Scientist: How does a binder grip a surface where a greasy helical patch lies between charged side chains and a polar loop? That is the problem at this site on cyclic pyranopterin monophosphate synthase MoaC from an unclassified Anaeromyxobacter.

The target sequence is: MKMIDVGAKPKTERVAVARGFVAMSAETVARVERGDVEKGDVLAAARLAGVMAAKKTPELVPLCHPIALSAVDVEAEPGPRGVAVSATVRTVDRTGVEMEALAAVAAACLTIYDMLKRYEKGMRIEGLELVEKKGGRSGHWRRDAGAAAAPAPTPASRGRGRARRRA

The starting 83-residue minibinder is: QSPSSQYEEFERLFQPPIDFLAELGADSDDLDEIREAFRRAARAQLRARDGDDDEDEARAEERRATREFADKAIDLLNRDPPQ

Computed backbone of the complex, before any changes:
Amino acid sequence: MKMIDVGAKPKTERVAVARGFVAMSAETVARVERGDVEKGDVLAAARLAGVMAAKKTPELVPLCHPIALSAVDVEAEPGPRGVAVSATVRTVDRTGVEMEALAAVAAACLTIYDMLKRYEKGMRIEGLELVEKKGGRSGHWRRDAGAAAAPAPTPASRGRGRARRRA
Amino acid sequence: QSPSSQYEEFERLFQPPIDFLAELGADSDDLDEIREAFRRAARAQLRARDGDDDEDEARAEERRATREFADKAIDLLNRDPPQ
């Protein structure tokens, strides 16, 4: 057995940011904003559910092993078309926290849906996605951050124009 | 609809962070503080649905107390465990 301490790598800071959205009618958003929800404070419950899910991700995602998280922040912000959710997860470890951030957002969104479903069954959980990650071998990654700042590589098969202008 | 059913739902939403902190060995003073914040939020929820108080004021207090509880729970969940 090779002693890992001979070539052991230090744990490094890892950060992941995820987001999601619970689409709902303006009437349902208004209930959230004025505190008119029978089951209680939706935003507080969603934030707590997200933090708890991040810490319990190995129970939800079979290939994730337990890691200590330095911080978990979950935000839930109502707007005209629904509630936007984001989660930022930090650790110092040998593995990233992308799944913890995604799990936090997923659980927060599920909690929002569950608490509001008596008012609107047609809500949609949309856009559950990783936004950013830092650290580890794959380095820094950010969703859509470079769309305005850096040119895309020029793939021969994708045509010649800028994709967003063709939309 | 009933007060006991509403309290049971409140517990299912807001008790788990306290149980988790206790499982992690959180300091007894911290546990006392978070349990008191839980009780304030639970009473504020009950008052907001009672109908005897100013409804706008009672709802505002419920939101304030529940947010205070959530903020304290998250703060404790983000600390290192005590030695």
């Amino acid at each position: 057995m090779k002693m890992i301490d001979v070539g052991a790598k230090p744990k490094t800071e890892r950060v992941a940011v995820a987001r999601g959205f619970v689409a709902m009618s303006a009437e349902t958003v208004a209930r959230v904003e004025r505190g008119d929800v029978e089951k209680g404070d939706v935003l507080a419950a969603a934030r707590l559910a997200g933090v708890m899910a991040a810490k319990k991700t190995p129970e939800l995602v079979p290939l994730c092993h337990p890691i200590a998280l330095s911080a978990v922040d979950v935000e839930a912000e109502p707007g005209p078309r629904g509630v936007a959710v984001s989660a930022t997860v930090r650790t110092v470890d040998r593995t990233g926290v992308e799944m913890e951030a995604l799990a936090a957002v997923a659980a927060a969104c599920l909690t929002i849906y569950d608490m509001l479903k008596r008012y609107e069954k047609g809500m949609r959980i949309e856009g559950l996605e990783l936004v950013e990650k830092k650290g580890g071998r794959s380095g820094h990654w950010r969703r859509d951050a470079g769309a305005a700042a850096a040119p895309a590589p020029t793939p021969a098969s994708r045509g010649r124009g800028r994709a967003r202008r063709r939309a | 609809q009933s007060p006991s059913s509403q309290y049971e739902e409140f517990e299912r939403l807001f008790q788990p962070p306290i149980d988790f902190l206790a499982e992690l060995g959180a300091d007894s003073d911290d546990l006392d503080e978070i349990r008191e914040a839980f009780r304030r939020a639970a009473r504020a929820q009950l008052r907001a649905r009672d109908g005897d108080d100013d409804e706008d004021e009672a709802r505002a207090e419920e939101r304030r107390a529940t947010r205070e509880f959530a903020d304290k729970a998250i703060d404790l969940l983000n600390r290192d465990p005590p030695q």

Colleague: Binder helices 1 and 3 cover the patch around target Leu48, Val51 and Met52, while helices 2 and 3 meet the target loop from Gly35 to Asp41. All structures and effects here come from computation, not experiment.

Scientist: Take binder Phe20 to Gln, Arg63 to His, Phe69 to Met and Ala70 to Trp. On the target, Phe20 contacts Met52, Lys55 and Lys56; Arg63, Arg34 and Gly35; Phe69, Leu48; and Ala70, Ala44 and Leu48. Should we expect a gain of binding?

Colleague: No, a large loss is predicted, with no reliable docking. Tryptophan may crowd alanine's spot, though any of the four could be responsible.

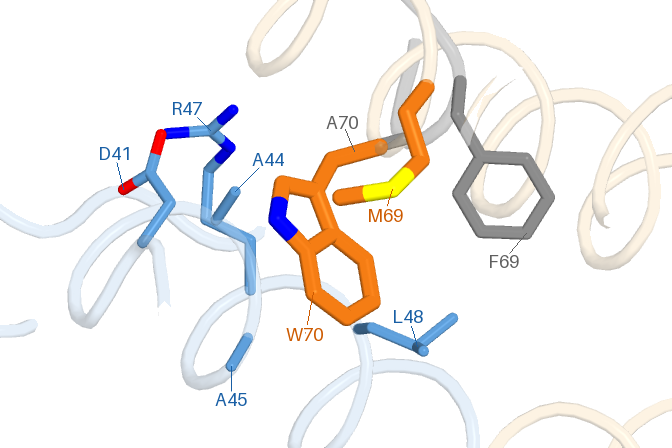
Binder Ala70 to Trp and Phe69 to Met near target Ala44, Arg47 and Leu48, with old side chains gray, new ones orange and target residues blue. Only one of the repeated predictions is pictured each time, with dashes for its possible hydrogen bonds; the text goes by what most predictions agree on, which may be fewer bonds.

Scientist: Do binder Pro16 to Arg, Phe20 to Arg, Gln45 to Asp and Arg49 to Ile hurt? Besides Phe20's contacts, Pro16 grazes target Met52, Gln45 grazes target Lys39 and Gly40, and Arg49 hydrogen-bonds to the target backbone at Val37 and Glu38.

Colleague: Yes, predicted binding suffers badly, and no convincing complex forms. Arg20 might be repelled by target Lys55 and Lys56, but its effect is not isolated.

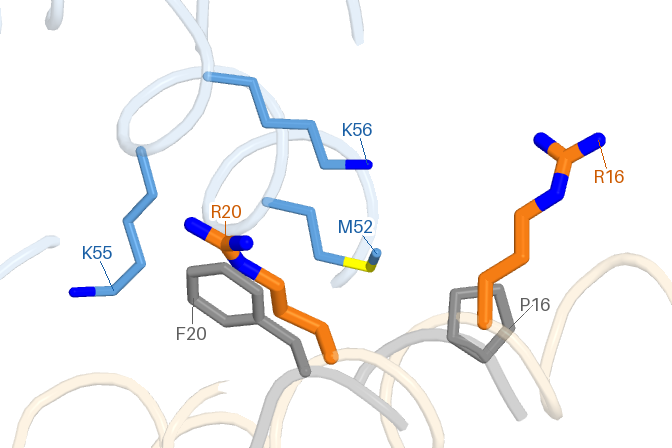
Binder Phe20 to Arg and Pro16 to Arg beside target Met52, Lys55 and Lys56.

Scientist: Would binder Arg49 to Phe alone, replacing that backbone-bonding residue, make a stronger or weaker candidate?

Colleague: Weaker, the prediction suggests. Phe49 makes no lasting target contact, probably because its ring cannot donate the hydrogen bonds that backbone carbonyls accept.

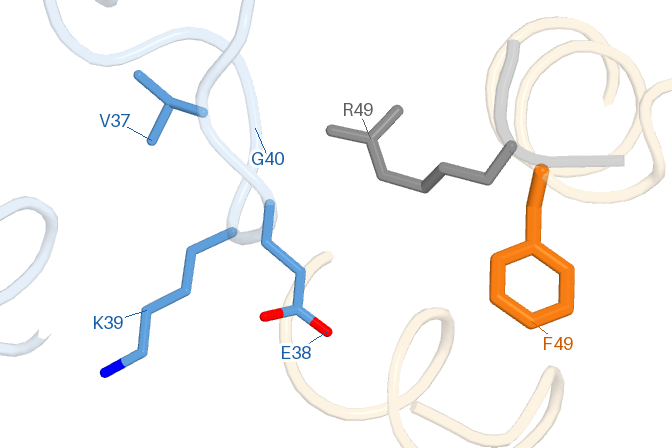
Binder Arg49 to Phe by target Val37, Glu38, Lys39 and Gly40.

Scientist: Binder Gln45 only brushes target Lys39 and Gly40. Is Gln45 to His a gain-of-binding variant?

Colleague: Yes, it is predicted to gain, and becomes the current lead. His45 lightly touches target Glu38 through Gly40, and binder Arg49 now also packs against Glu38. The benefit may be indirect, through a better-seated arginine.

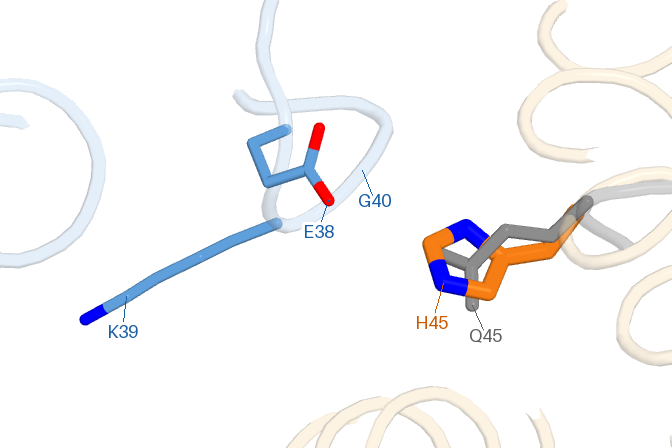
Binder Gln45 to His near target Glu38, Lys39 and Gly40.

Scientist: Now binder Glu9 to Val, Pro17 to Arg, Arg49 to Lys and Arg59 to Tyr. Glu9 grazes target Lys39, Pro17 rests on target Leu48 and Met52, Arg49 holds the loop, and Arg59 salt-bridges to target Asp36. Do they hurt?

Colleague: Yes, severely in the model, which finds no dependable pose. A charge against the greasy patch and a shorter donor at 49 are both plausible causes.

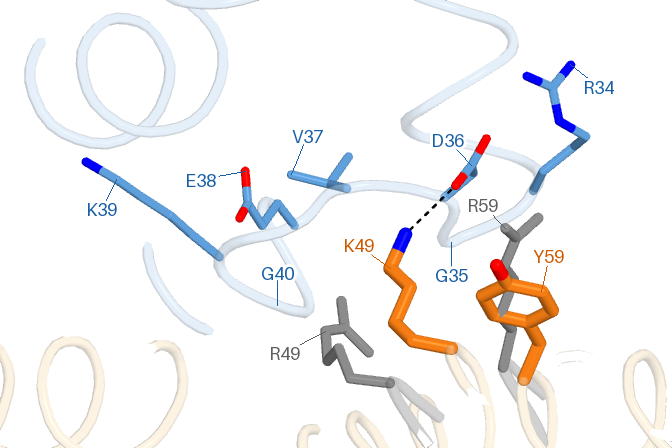
Binder Arg59 to Tyr and Arg49 to Lys along the target stretch from Arg34 to Gly40.

Scientist: Binder Pro82 sits in the tail, without steady target contact. Is Pro82 to Asn stronger or weaker?

Colleague: Neither; predicted binding seems equivalent, so the lead stays. Asn82 is just as uninvolved.

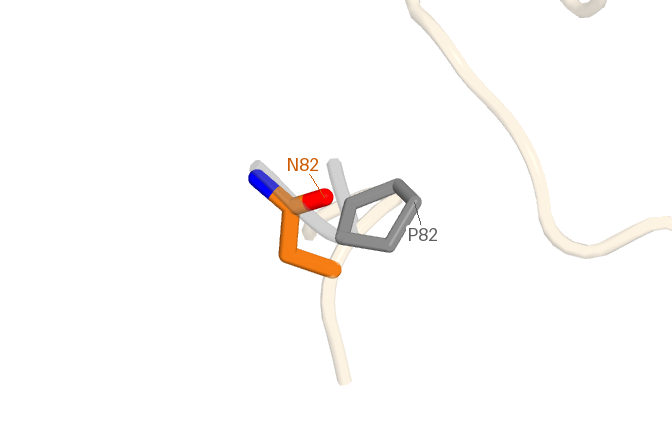
Binder Pro82 to Asn, with no target residue close enough to draw.

Scientist: Consider binder Leu13 to Gln, Phe69 to Trp, Ala70 to Ser and Asn78 to Ala. Leu13 contacts target Met115, Phe69 and Ala70 share target Leu48, and Asn78 bonds to the backbone of target Val72. Does this gain binding?

Colleague: No, a large loss is expected. The binder shifts: Trp69 reaches target Ala44 and Leu48, and His45 bonds to the target loop, but Gln13 lets go, Ser70 hardly touches, and Ala78 cannot keep the strand hydrogen bond. Binder Phe14 also leaves target Ala44, Ala45 and Leu48. The new contacts apparently cannot compensate.

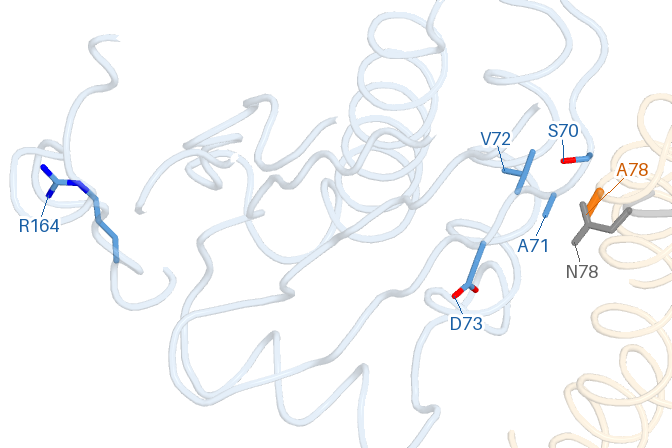
Binder Asn78 to Ala beside target Ser70, Ala71 and Val72.

Scientist: Binder Leu77 packs against target Val51, Met52 and Lys55. Does Leu77 to Gln hurt?

Colleague: Yes, predicted binding falls sharply. Gln77 keeps Val51 and a backbone hydrogen bond to Lys55, but loses the other packing, while binder Phe14 loses target Ala44. A polar amide probably suits this hydrocarbon surface poorly.

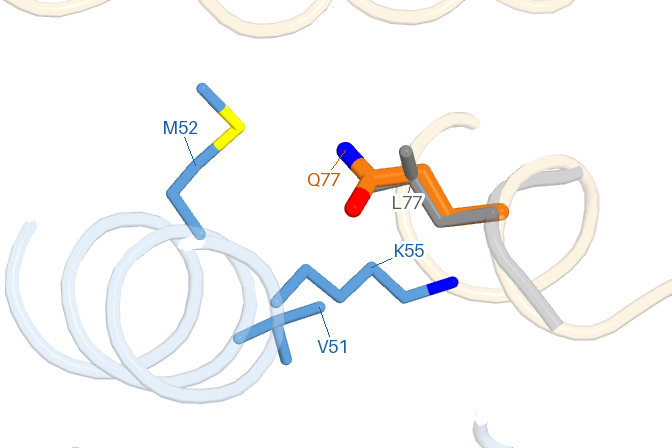
Binder Leu77 to Gln against target Val51, Met52 and Lys55.

Scientist: What of binder Phe69 to Met, Asp71 to Ser, Ile74 to Leu and Asp75 to Glu? Phe69 touches target Leu48, Asp71 salt-bridges to target Arg47, Ile74 covers target Arg47, Leu48 and Val51, and Asp75 has no steady partner. Stronger or weaker?

Colleague: Much weaker by prediction, with no trustworthy placement. Losing the charge pair while reshaping two hydrophobic contacts may be too much.

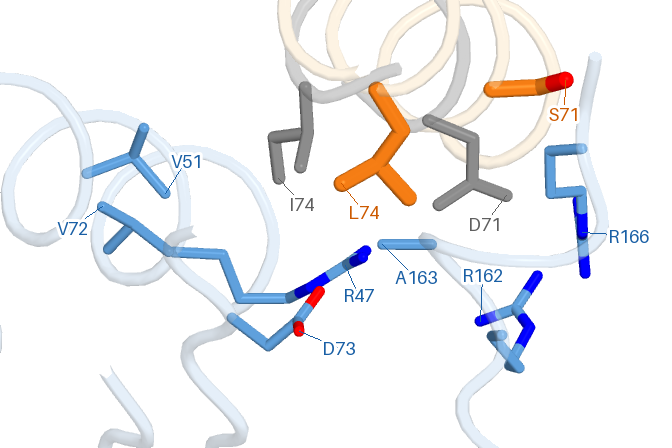
Binder Ile74 to Leu and Asp71 to Ser, laid onto the earlier pose, near target Arg47 and Val51.

Scientist: Binder Pro17 lies on target Leu48 and Met52. Should Pro17 to Ala count as a gain?

Colleague: No, it is predicted to be neutral, and the lead stands. Ala17 keeps only Leu48, which binder Phe69 and Ala70 stop packing against, and Phe14 loses target Ala44. The contacts don't explain why this costs so little.

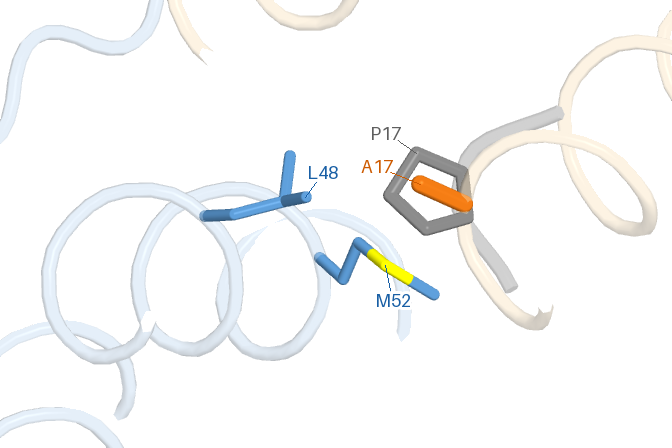
Binder Pro17 to Ala beside target Leu48 and Met52.

Scientist: Does binder Glu9 to Ala hurt, given the glutamate's glancing contact with target Lys39?

Colleague: No, modelled binding is essentially unchanged, as is the lead. Ala9 loses that contact, which presumably contributes little.

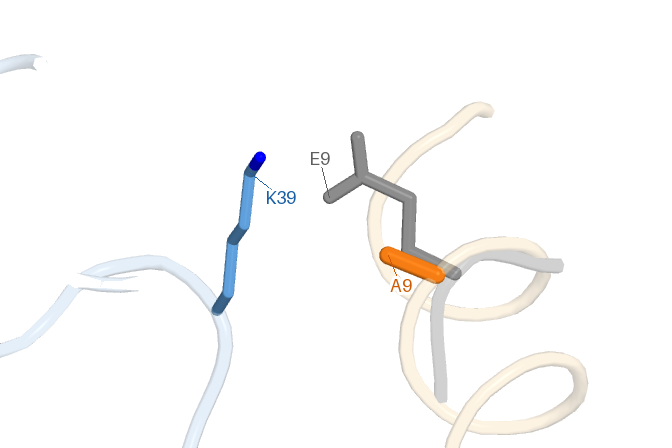
Binder Glu9 to Ala near target Lys39.

Scientist: Next are binder Leu13 to Thr, Phe20 to Tyr, Arg59 to Leu and Pro82 to Asn. Leu13 meets target Met115, Phe20 spans target Met52, Lys55 and Lys56, Arg59 pairs with target Asp36 close to target Arg34, and Pro82 is free. Stronger or weaker?

Colleague: Stronger, as predicted; all four carry forward with His45 as the current lead. Thr13 and Tyr20 keep their predecessors' partners, Leu59 packs against Asp36, and binder Gln1 hydrogen-bonds to target Glu38. However, the salt bridge goes, Arg49 loses Glu38, Leu77 loses Met52, and binder Glu55 nears the like-charged Asp36. Relieving repulsion from Arg34 might help, but no single substitution can be credited.

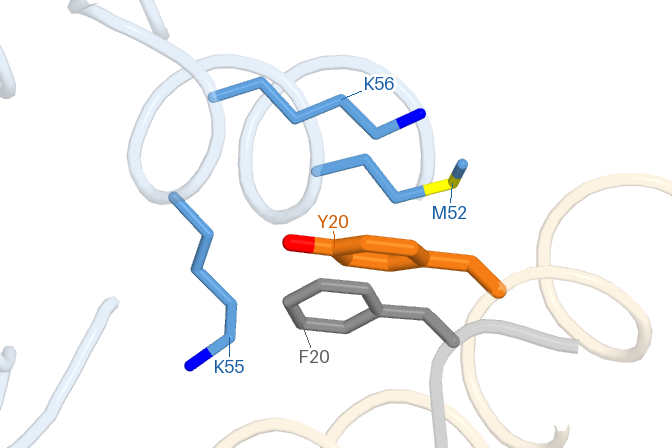
Binder Phe20 to Tyr against target Met52, Lys55 and Lys56.

Scientist: Are binder Glu9 to Ala, Phe10 to Met, Thr66 to Ile and Asp71 to Leu together a gain? Glu9 and Phe10 skim target Lys39, Thr66 contacts target Asp41, and Asp71 pairs with target Arg47.

Colleague: No, the predicted loss is large, and docking becomes uncertain. Since Ala9 alone is neutral on the earlier lead, suspicion falls on the others, especially greasy side chains facing Asp41 and Arg47.

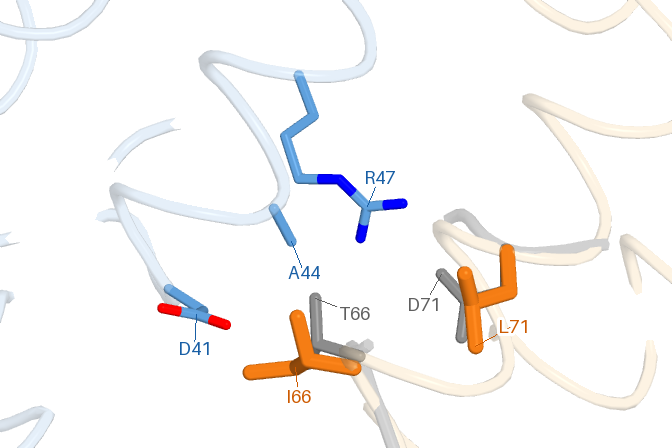
Binder Thr66 to Ile and Asp71 to Leu, laid onto the earlier pose, by target Asp41, Ala44 and Arg47.

Scientist: Binder Pro16 scarcely reaches target Met52. Does Pro16 to Lys hurt?

Colleague: No, expected binding hardly moves, and the lead is retained. Lys16 likewise only grazes Met52, and binder Glu9 picks up target Glu38. Position 16 seems peripheral enough to accept a charge.

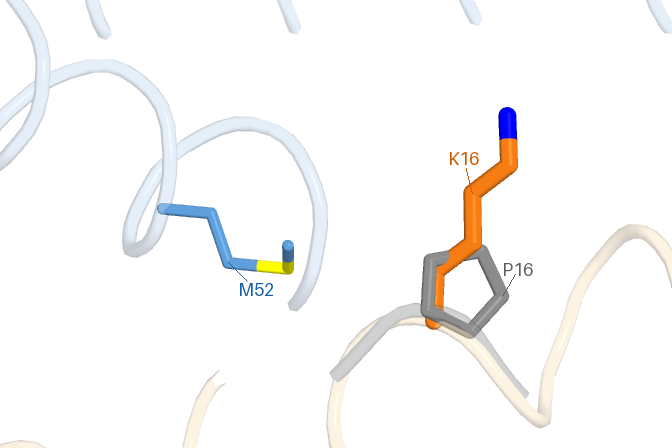
Binder Pro16 to Lys near target Met52.

Scientist: Take binder Phe14 to Leu, Phe69 to Tyr, Ala70 to Ser and Asp71 to Asn. The first three old residues share target Leu48, Phe14 also covers target Ala44 and Ala45, and Asp71 pairs with target Arg47. Stronger or weaker?

Colleague: Far weaker, the model suggests. Leu14 keeps only Ala45, Tyr69 just brushes Leu48, Ser70 keeps only Ala44, and Asn71 trades the salt bridge for a hydrogen bond. Binder Gln1 and Leu59 also lose loop contacts. Uncovering Leu48 is a likely contributor.

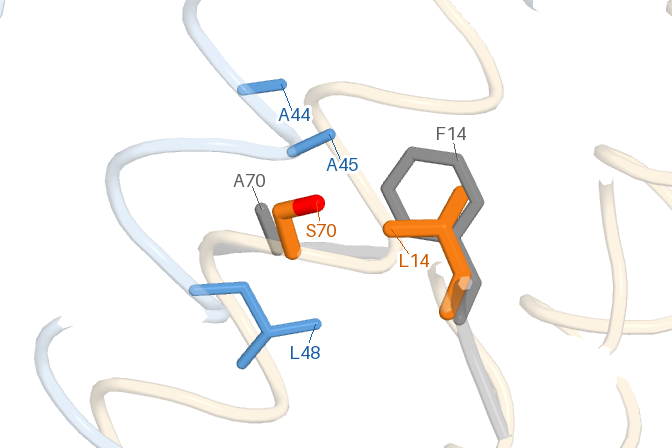
Binder Phe14 to Leu and Ala70 to Ser near target Ala44, Ala45 and Leu48, with the old binder laid onto the new pose.

Scientist: And binder Asp56 to Ser, Leu59 to Tyr, Glu62 to Ala and Ile74 to Leu? Asp56 grazes target Arg34, Leu59 contacts target Asp36, Glu62 skims the loop, and Ile74 covers target Arg47, Leu48 and Val51. Is that a gain?

Colleague: No, predicted binding drops steeply. Tyr59 hydrogen-bonds to Asp36 and Leu74 keeps the same partners, but Ser56 and Ala62 lose touch. The binder shifts, pulling Arg49 from target Val37 and Phe69 from Leu48, which may outweigh the new bond.

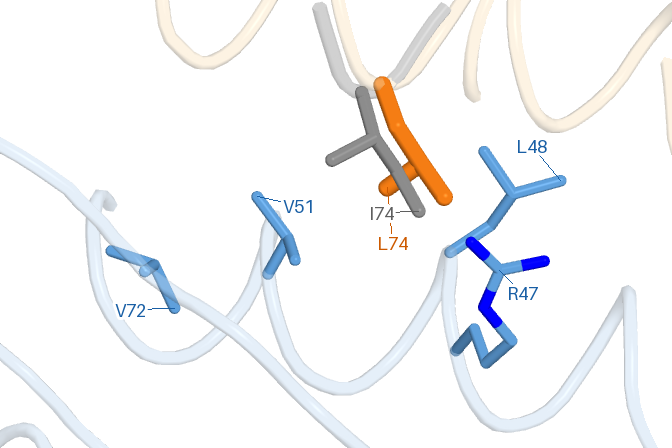
Binder Ile74 to Leu among target Arg47, Leu48, Val51 and Val72.

Scientist: Which design comes out best overall?

Colleague: The one carrying Thr13, Tyr20, His45, Leu59 and Asn82, whose confidently modelled interface is predicted to improve on the start: QSPSSQYEEFERTFQPPIDYLAELGADSDDLDEIREAFRRAARAHLRARDGDDDEDEALAEERRATREFADKAIDLLNRDPNQ

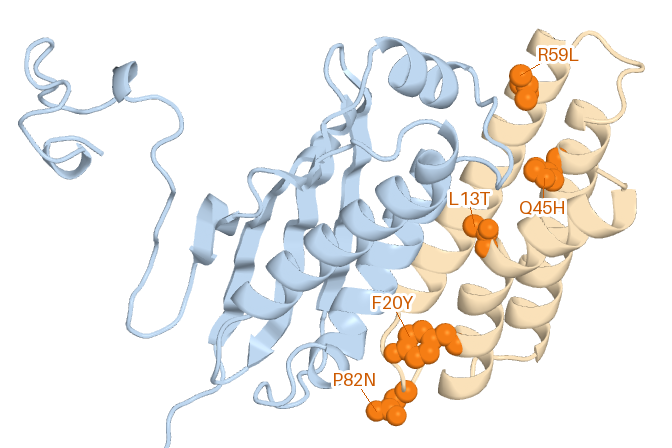
The final complex, target pale blue and binder pale orange, with side chains that differ from the start as orange spheres.

Scientist: So what does this target want?

Colleague: The predictions favor nonpolar cover over target Leu48, Val51 and Met52, supplied by binder Phe14, Phe69, Ile74 and Leu77, with small residues at 17 and 70 and an aromatic at 20. Around it, they favor binder Arg49, Arg63 and Asn78 bonding to target backbone, Asp71 pairing with target Arg47, and histidine at 45 beside the loop. Binder positions 9, 16 and 82 appear tolerant. Single substitutions argue against glutamine at 77 and phenylalanine at 49. With less certainty, since the evidence comes from combined changes, the predictions discourage bulk or polarity at 70, positive charge at 17 or 20, and removing the acid at 71.